# Fitting a minibinder to segregation and condensation protein B

How can a small helical protein satisfy a surface where tyrosine rings, exposed backbone and charges of both signs lie close together? That is the problem posed by this site on segregation and condensation protein B from Methanocaldococcaceae.

Target sequence: MKIGITKMYEDIANLIGLKDYEIVNPYKEKCNCDFLIISKGYKEGVKKLNPNAEIFEVKSATFKDLIETLEELKKLGIGNKEKINNSIEFLKNKEKRIKKLAKNLNVKVNPKTDFVRKVVEDLNLEISDDGILIIPDYLFDGKERDDAIILKTHNYDLGLVERIEDRYLQMVNNLRGFYEGSYKGKCK

Starting binder, 67 residues: MTEEEKKEAKYELLKRYLRLAVEYAEKKGRDTEPIESVAPDSKNPDSPSFDEALDLVAEKAEELLKE

Folding the sequences together gives this model.
Amino acid sequence: MKIGITKMYEDIANLIGLKDYEIVNPYKEKCNCDFLIISKGYKEGVKKLNPNAEIFEVKSATFKDLIETLEELKKLGIGNKEKINNSIEFLKNKEKRIKKLAKNLNVKVNPKTDFVRKVVEDLNLEISDDGILIIPDYLFDGKERDDAIILKTHNYDLGLVERIEDRYLQMVNNLRGFYEGSYKGKCK
Amino acid sequence: MTEEEKKEAKYELLKRYLRLAVEYAEKKGRDTEPIESVAPDSKNPDSPSFDEALDLVAEKAEELLKE
């Protein structure tokens, strides 16, 4: 079986103990692969270019999503089961530690988009229309403001797990600033 | 303007397009996450050029409009 993975998700190969794979861009071209690991939501377009490939969509907005993605790959027999189980425990431990940091944040938040909402929900934060607005960086219009948190959702200098952790840490640290009255609205 | 400055300017324009696509999906009660999962950025390894990022966003927006 020839397995292709997009560069954005290459770290999944390490998490599942997969050694024989190819880095591909199946959004733009036909790939010589039997199984393709791609971003959620793009299966139909990738299937048009790669009609003979099985398409697997990654969910990785949150630790919960990534754990579910690894469980699904394990059920499909993709990767090493023992390595996958160890990676799931590793991710669960990271999630627990970050949730502990969020434990005493007694604030309401208003996430802009479903992506940000998933992060907020996984942190067990209270959602309200009158809560602190949280805007992903790609939707921010560049105007300075002190009434919202700007979240960098994809720090591509980081690996997959670290990008997820970074989202949560940004949320916790910036909300703590609002709670303590020290937030400075660093929007760019 | 340097080539890097031109590239960043193109990605700023793409972010404005992405914002409109997300706002449309939200207004229609549709899932925005697929649009956001490959968020355009000059450092995104899966979408290293403006045209590629635009094509991905446009494809998802067209899918939303079919519904």

Every structure and outcome here is a computed prediction, not a laboratory measurement. Each candidate carries two binder mutations and is compared with the incumbent, the best design so far.

## 1. Y11→R and S37→Q

Y11, in helix 1, has no steady contact, while S37, in helix 2, hydrogen-bonds to target S39. What do these mutations do to the complex's predicted strength?

They strengthen it, and both are kept. R11 still finds no partner, but Q37 hydrogen-bonds to target Y9 and the backbone of V58. Glutamine's longer reach plausibly helps, although the mutations are not tested separately.

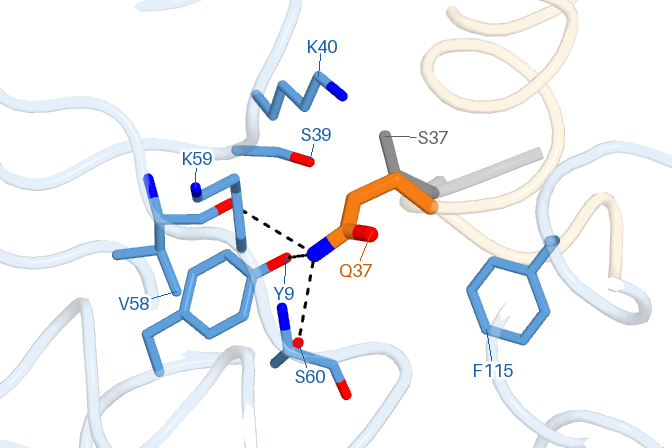
S37→Q near target Y9, S39 and V58, with the old side chain gray, the new one orange and target residues blue. Here and below, any dashes link polar atoms that lie close in one sampled model; the text follows the consensus of the predictions, so the two can differ.

## 2. P45→I and E52→M

Neither loop residue P45 nor E52, in helix 3, steadily touches the target. In which direction do these mutations push predicted binding?

Nowhere much, so the incumbent stays. I45 remains uninvolved, and M52 rests against target N25 and Y27. That gain may be offset by a hydrogen bond lost between binder T32 and target D114.

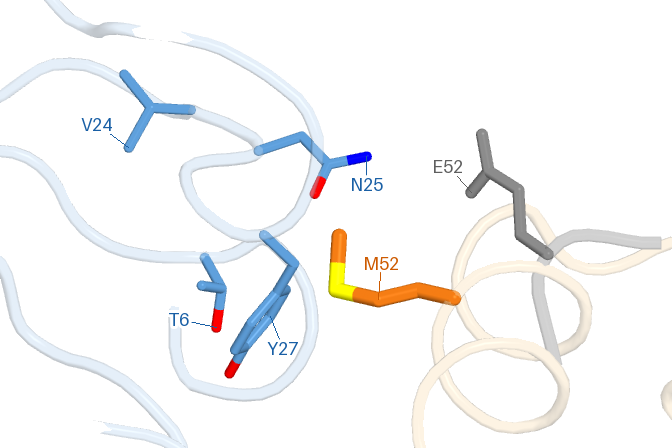
E52→M near target N25 and Y27, with the old binder overlaid on the new pose.

## 3. P40→K and D41→N

In helix 2, P40 lacks a steady contact and D41 lies against target Y156. Should we expect these mutations to improve the binder?

No, expect a steep decline. The candidate has no reliable pose and is dropped. Lysine may be repelled by nearby target R163 and R167, but no contacts are available to confirm this.

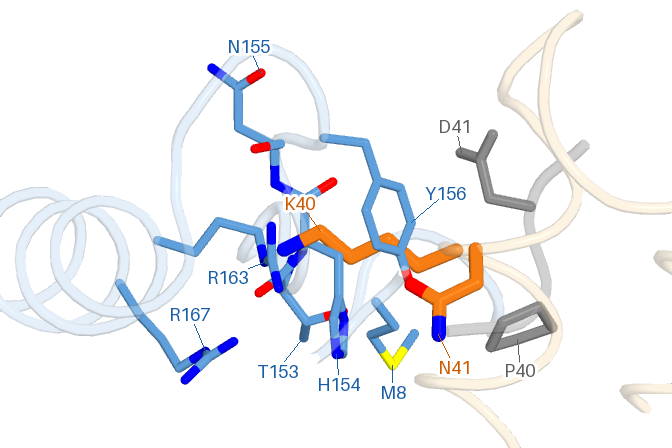
P40→K and D41→N overlaid on the earlier pose, near target Y156, R163 and R167.

## 4. E26→Q and E59→G

E26, in helix 1, grazes target K112 and T113; E59, in helix 3, has no lasting contact. What is the expected binding outcome?

Probably improved binding, and this becomes the incumbent. Q26 hydrogen-bonds to the backbone of target K112, while G59 stays uninvolved. An amide can donate a hydrogen bond where a carboxylate cannot, which may explain the gain.

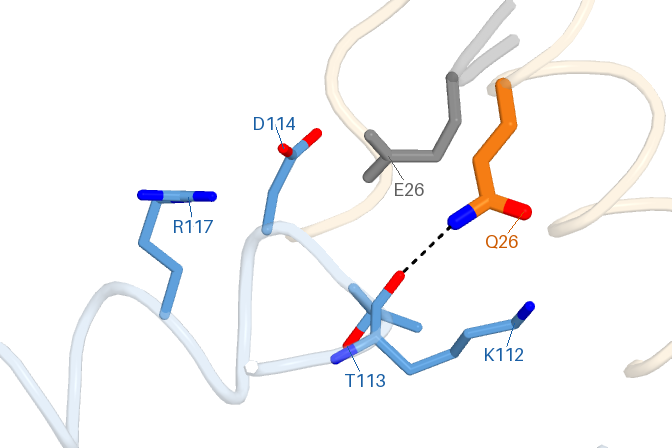
E26→Q beside target K112, T113 and D114.

## 5. S47→L and E52→R

In this incumbent, loop residue S47 rests on target Y156, and E52 on target M8 and Y27. Say we introduce both mutations: is the prediction gain, loss or no real change?

Loss, so neither is kept. L47 only brushes target D157, and R52 scarcely reaches target K7 and N25. Both positions give up their packing, a likely cause.

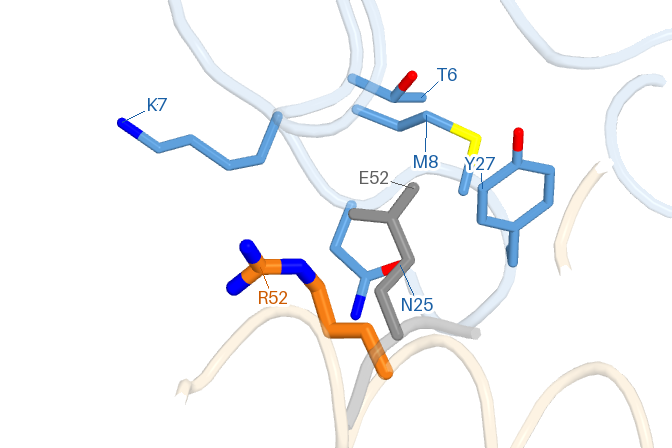
E52→R near target K7, M8, N25 and Y27.

## 6. Q37→K and L56→K

Q37 hydrogen-bonds to target Y9, S39, V58 and H154. L56, in helix 3, nestles against target Y27 and Y42. How is predicted binding affected?

Very negatively, and the candidate is discarded with no trustworthy pose. Lysine cannot accept hydrogen bonds through its side chain as glutamine does, and it brings charge to leucine's aromatic patch. Either could be responsible.

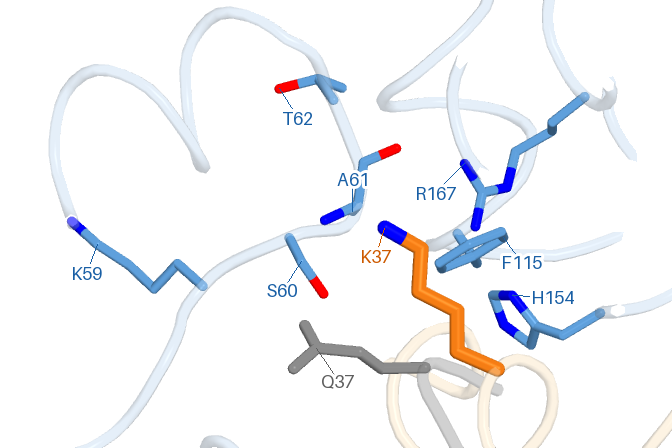
Q37→K overlaid on the earlier pose, near target K59, S60 and R167.

## 7. P34→G and D55→N

P34, in helix 2, touches target G41 and hydrogen-bonds through its backbone to target Y42. D55, in helix 3, forms a salt bridge with target K28. What happens to the complex's modelled strength?

It weakens sharply, and the incumbent stands. G34 keeps the backbone bond but loses the packing, N55 loses the salt bridge, and the binder shifts. Glycine's flexibility and the missing charge may both contribute.

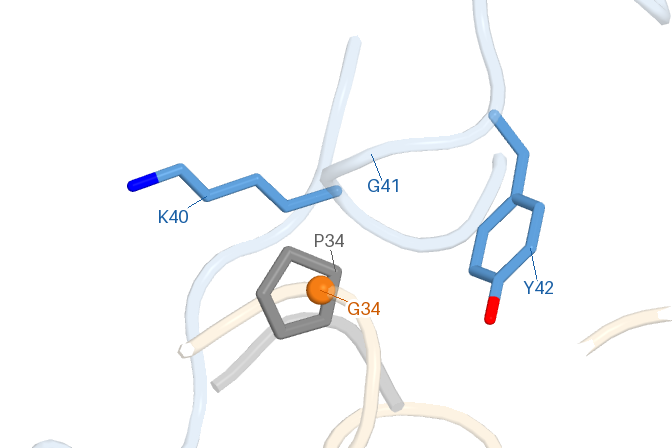
P34→G beside target K40, G41 and Y42.

## 8. V38→L and D41→N

V38, in helix 2, touches target M8, Y42 and Y156. D41 makes backbone hydrogen bonds with target T153 and H154 but sits near the like-charged target D137. Which way do these mutations push predicted binding?

Upward, and both carry forward. L38 packs against target M8, which N41 only grazes. Relieving repulsion may help in this pose, but the contacts offer no clear explanation. D41→N also appeared in candidate 3, so suspicion there shifts toward P40→K.

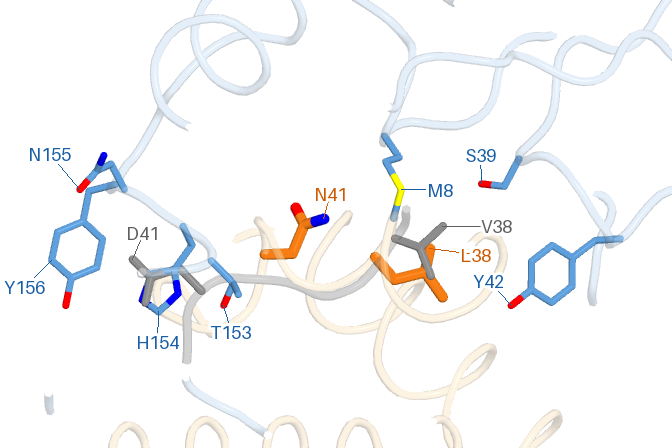
V38→L and D41→N near target M8, Y42, T153 and H154.

## 9. A39→S and K43→L

A39, in helix 2, lies against target Y138 and T153, and loop residue K43 against target H154 and Y156. Should we expect tighter binding from this pair?

No, expect no meaningful change; the incumbent remains. S39 of the binder loses alanine's contacts, while L43 meets target T153 and bonds backbone to backbone with H154. The gains and losses may cancel.

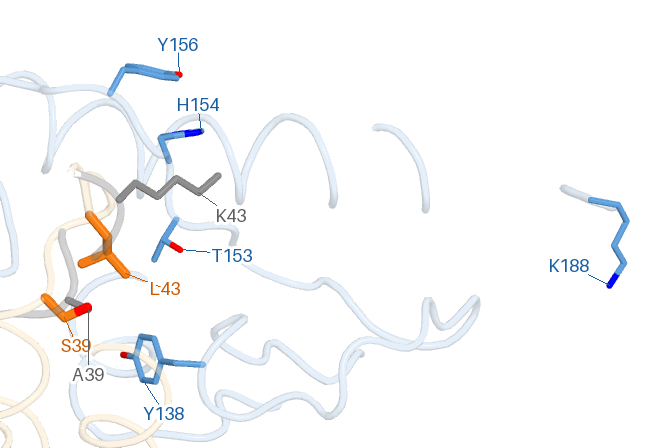
A39→S and K43→L near target Y138, T153, H154 and Y156.

## 10. P40→A and N44→E

P40 now touches target R163. Loop residue N44 rests on target Y156 and hydrogen-bonds to D157. What binding outcome is expected?

Probably stronger binding, making this the incumbent. A40 packs against target F115, and its backbone hydrogen-bonds to R163. E44 keeps the Y156 contact but puts like charge near target D157. Alanine, small and comfortable in a helix, therefore seems the likelier contributor.

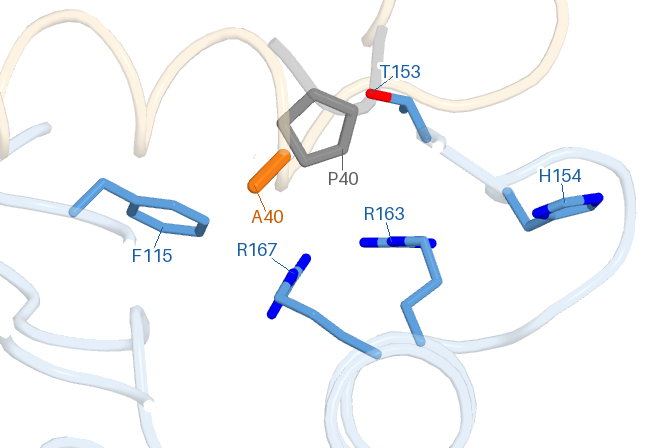
P40→A near target F115, R163 and R167.

## 11. L38→A and S42→P

L38 now leans on target Y42, while loop residue S42 barely reaches target R163. Say we make both mutations: does the model foresee gain, loss or no real change?

Loss, and the pair is set aside. A38 only skims target M8, S39 and Y42, although P42 gains backbone hydrogen bonds to target H154 and R163. Reduced packing or a constrained loop could be the cost.

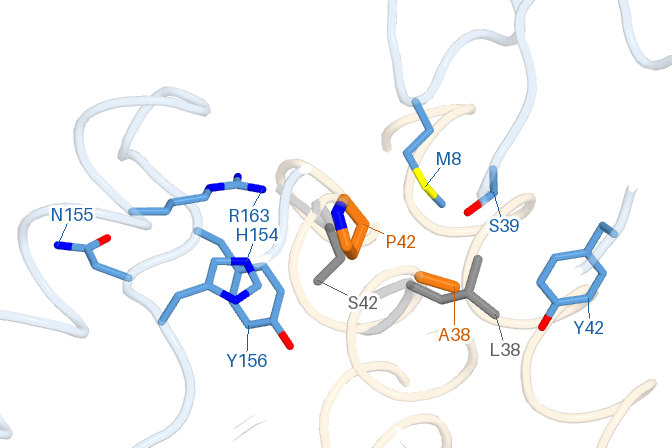
L38→A and S42→P near target Y42, H154 and R163.

## 12. A40→E and D55→Q

A40 contacts target F115 and R163, and D55 pairs with target K28. How is modelled binding affected?

Negatively, so the incumbent holds. E40 trades alanine's contacts for packing on target L160 and a salt bridge with R167, while Q55 scarcely touches target K28. The new ion pair apparently fails to repay what the two positions lose.

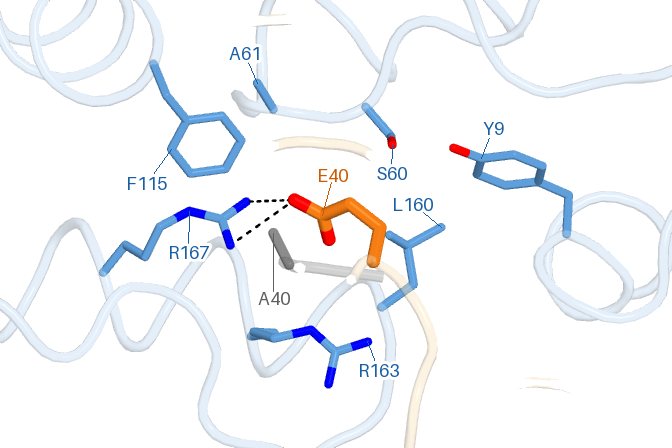
A40→E near target F115, L160, R163 and R167.

## 13. K15→R and N41→D

K15, in helix 1, forms a salt bridge with target D137 and lies on Y138. N41 now touches target M8 and hydrogen-bonds to Y9, S60 and R163. What do these mutations do to predicted strength?

Nothing notable, and neither is adopted. R15 keeps the packing but loses the salt bridge. D41 preserves asparagine's hydrogen bonds, suggesting that either residue suits the present pose.

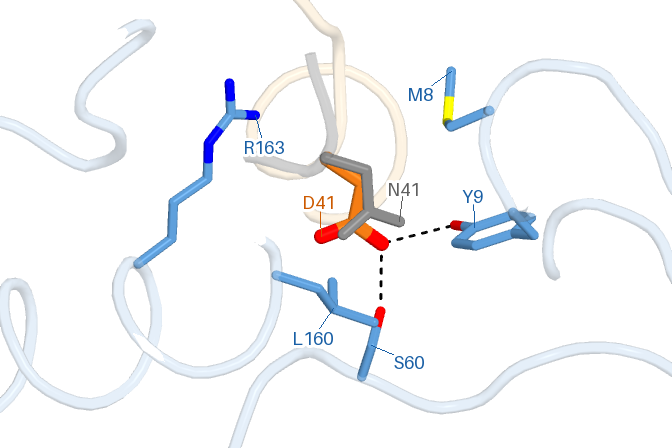
N41→D near target M8, Y9, S60 and R163.

## 14. K15→R and L38→A

K15 engages target D137 and Y138, and L38 packs against target Y42. Where does this combination push predicted binding?

It stays about put, as does the incumbent. R15 grazes target Y138, and A38 grazes target M8 and S39. Since L38→A is tolerated here, S42→P becomes the stronger suspect in candidate 11.

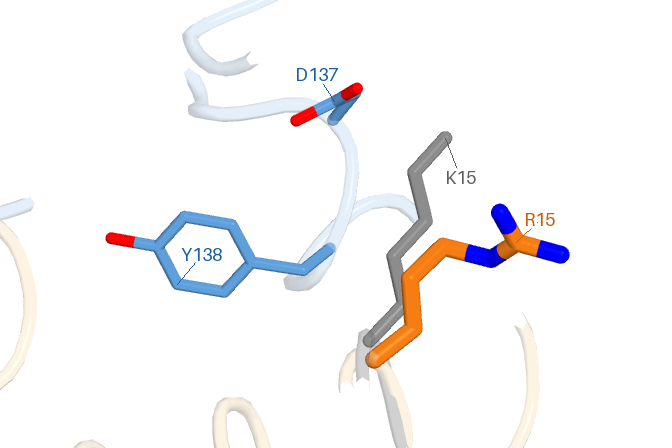
K15→R beside target D137 and Y138.

## 15. D55→E and L56→E

D55 pairs with target K28. L56 packs against target Y27 and Y42, with a backbone hydrogen bond to the latter. Should we expect the binder to improve?

No, expect a decline; the candidate is dropped. E55 preserves the salt bridge, and E56 still touches both rings but loses the backbone bond. As with lysine earlier, a charge at position 56 probably suits these tyrosines poorly.

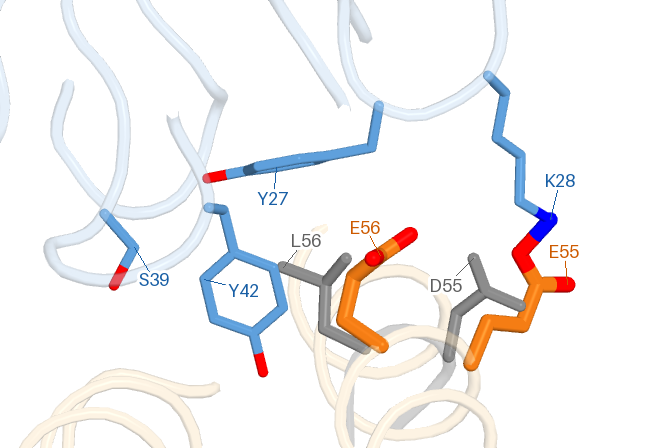
D55→E and L56→E near target Y27, K28 and Y42.

## 16. K28→H and N41→D

Binder K28, in helix 1, has no steady contact, while N41 engages target M8, Y9, S60 and R163. What is the expected outcome?

Probably unchanged binding, leaving the incumbent in place. H28 remains outside the interface, and D41 again retains the hydrogen bonds, consistent with shape mattering more than charge here.

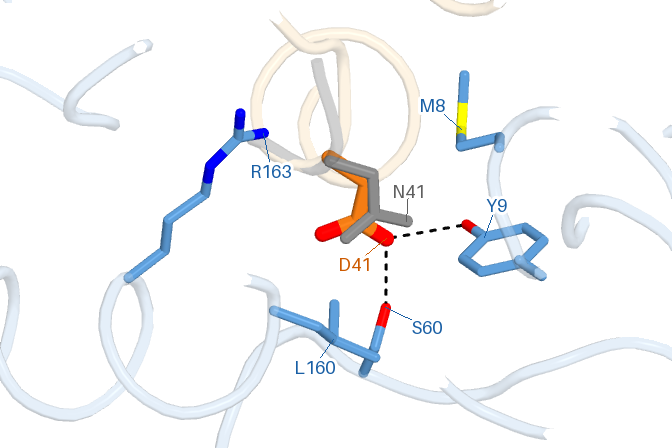
N41→D beside target M8, Y9, S60 and R163.

## What this target wants

Candidate 10 is the best overall, with a confidently modelled interface and far better predicted binding than the start. It carries Y11→R, E26→Q, S37→Q, V38→L, P40→A, D41→N, N44→E and E59→G.

Final binder: MTEEEKKEAKRELLKRYLRLAVEYAQKKGRDTEPIEQLAANSKEPDSPSFDEALDLVAGKAEELLKE

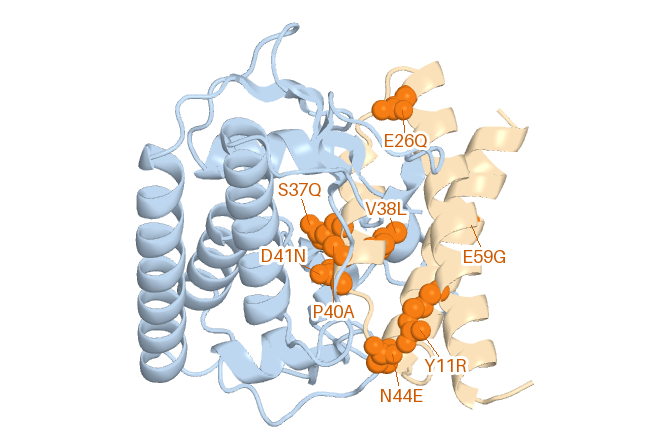
The final complex, with the target pale blue, the binder pale orange and side chains that differ from the start as orange spheres.

Because mutations come in pairs, single-position preferences remain inferences. In helix 2, the predictions favor glutamine at 37 to reach the backbone of target V58 and S60, a small residue at 40 against target F115, and asparagine or aspartate at 41 for target Y9 and S60. Binder T32, E33 and E36, never mutated, hold target D114, K40, T113 and Y138.

Helix 1 covers target Y138 and L139 with K15, L18, R19 and V22, and an amide is favored at 26. In helix 3, the predictions favor E52 beside target T6 to M8, an acid at 55 for target K28, and leucine at 56 against target Y27 and Y42.

They disfavor lysine at 37, long charged side chains at 40, charge at 56 and neutral amides at 55, and they suggest caution with glycine at 34, proline at 42, leucine at 47 and arginine at 52.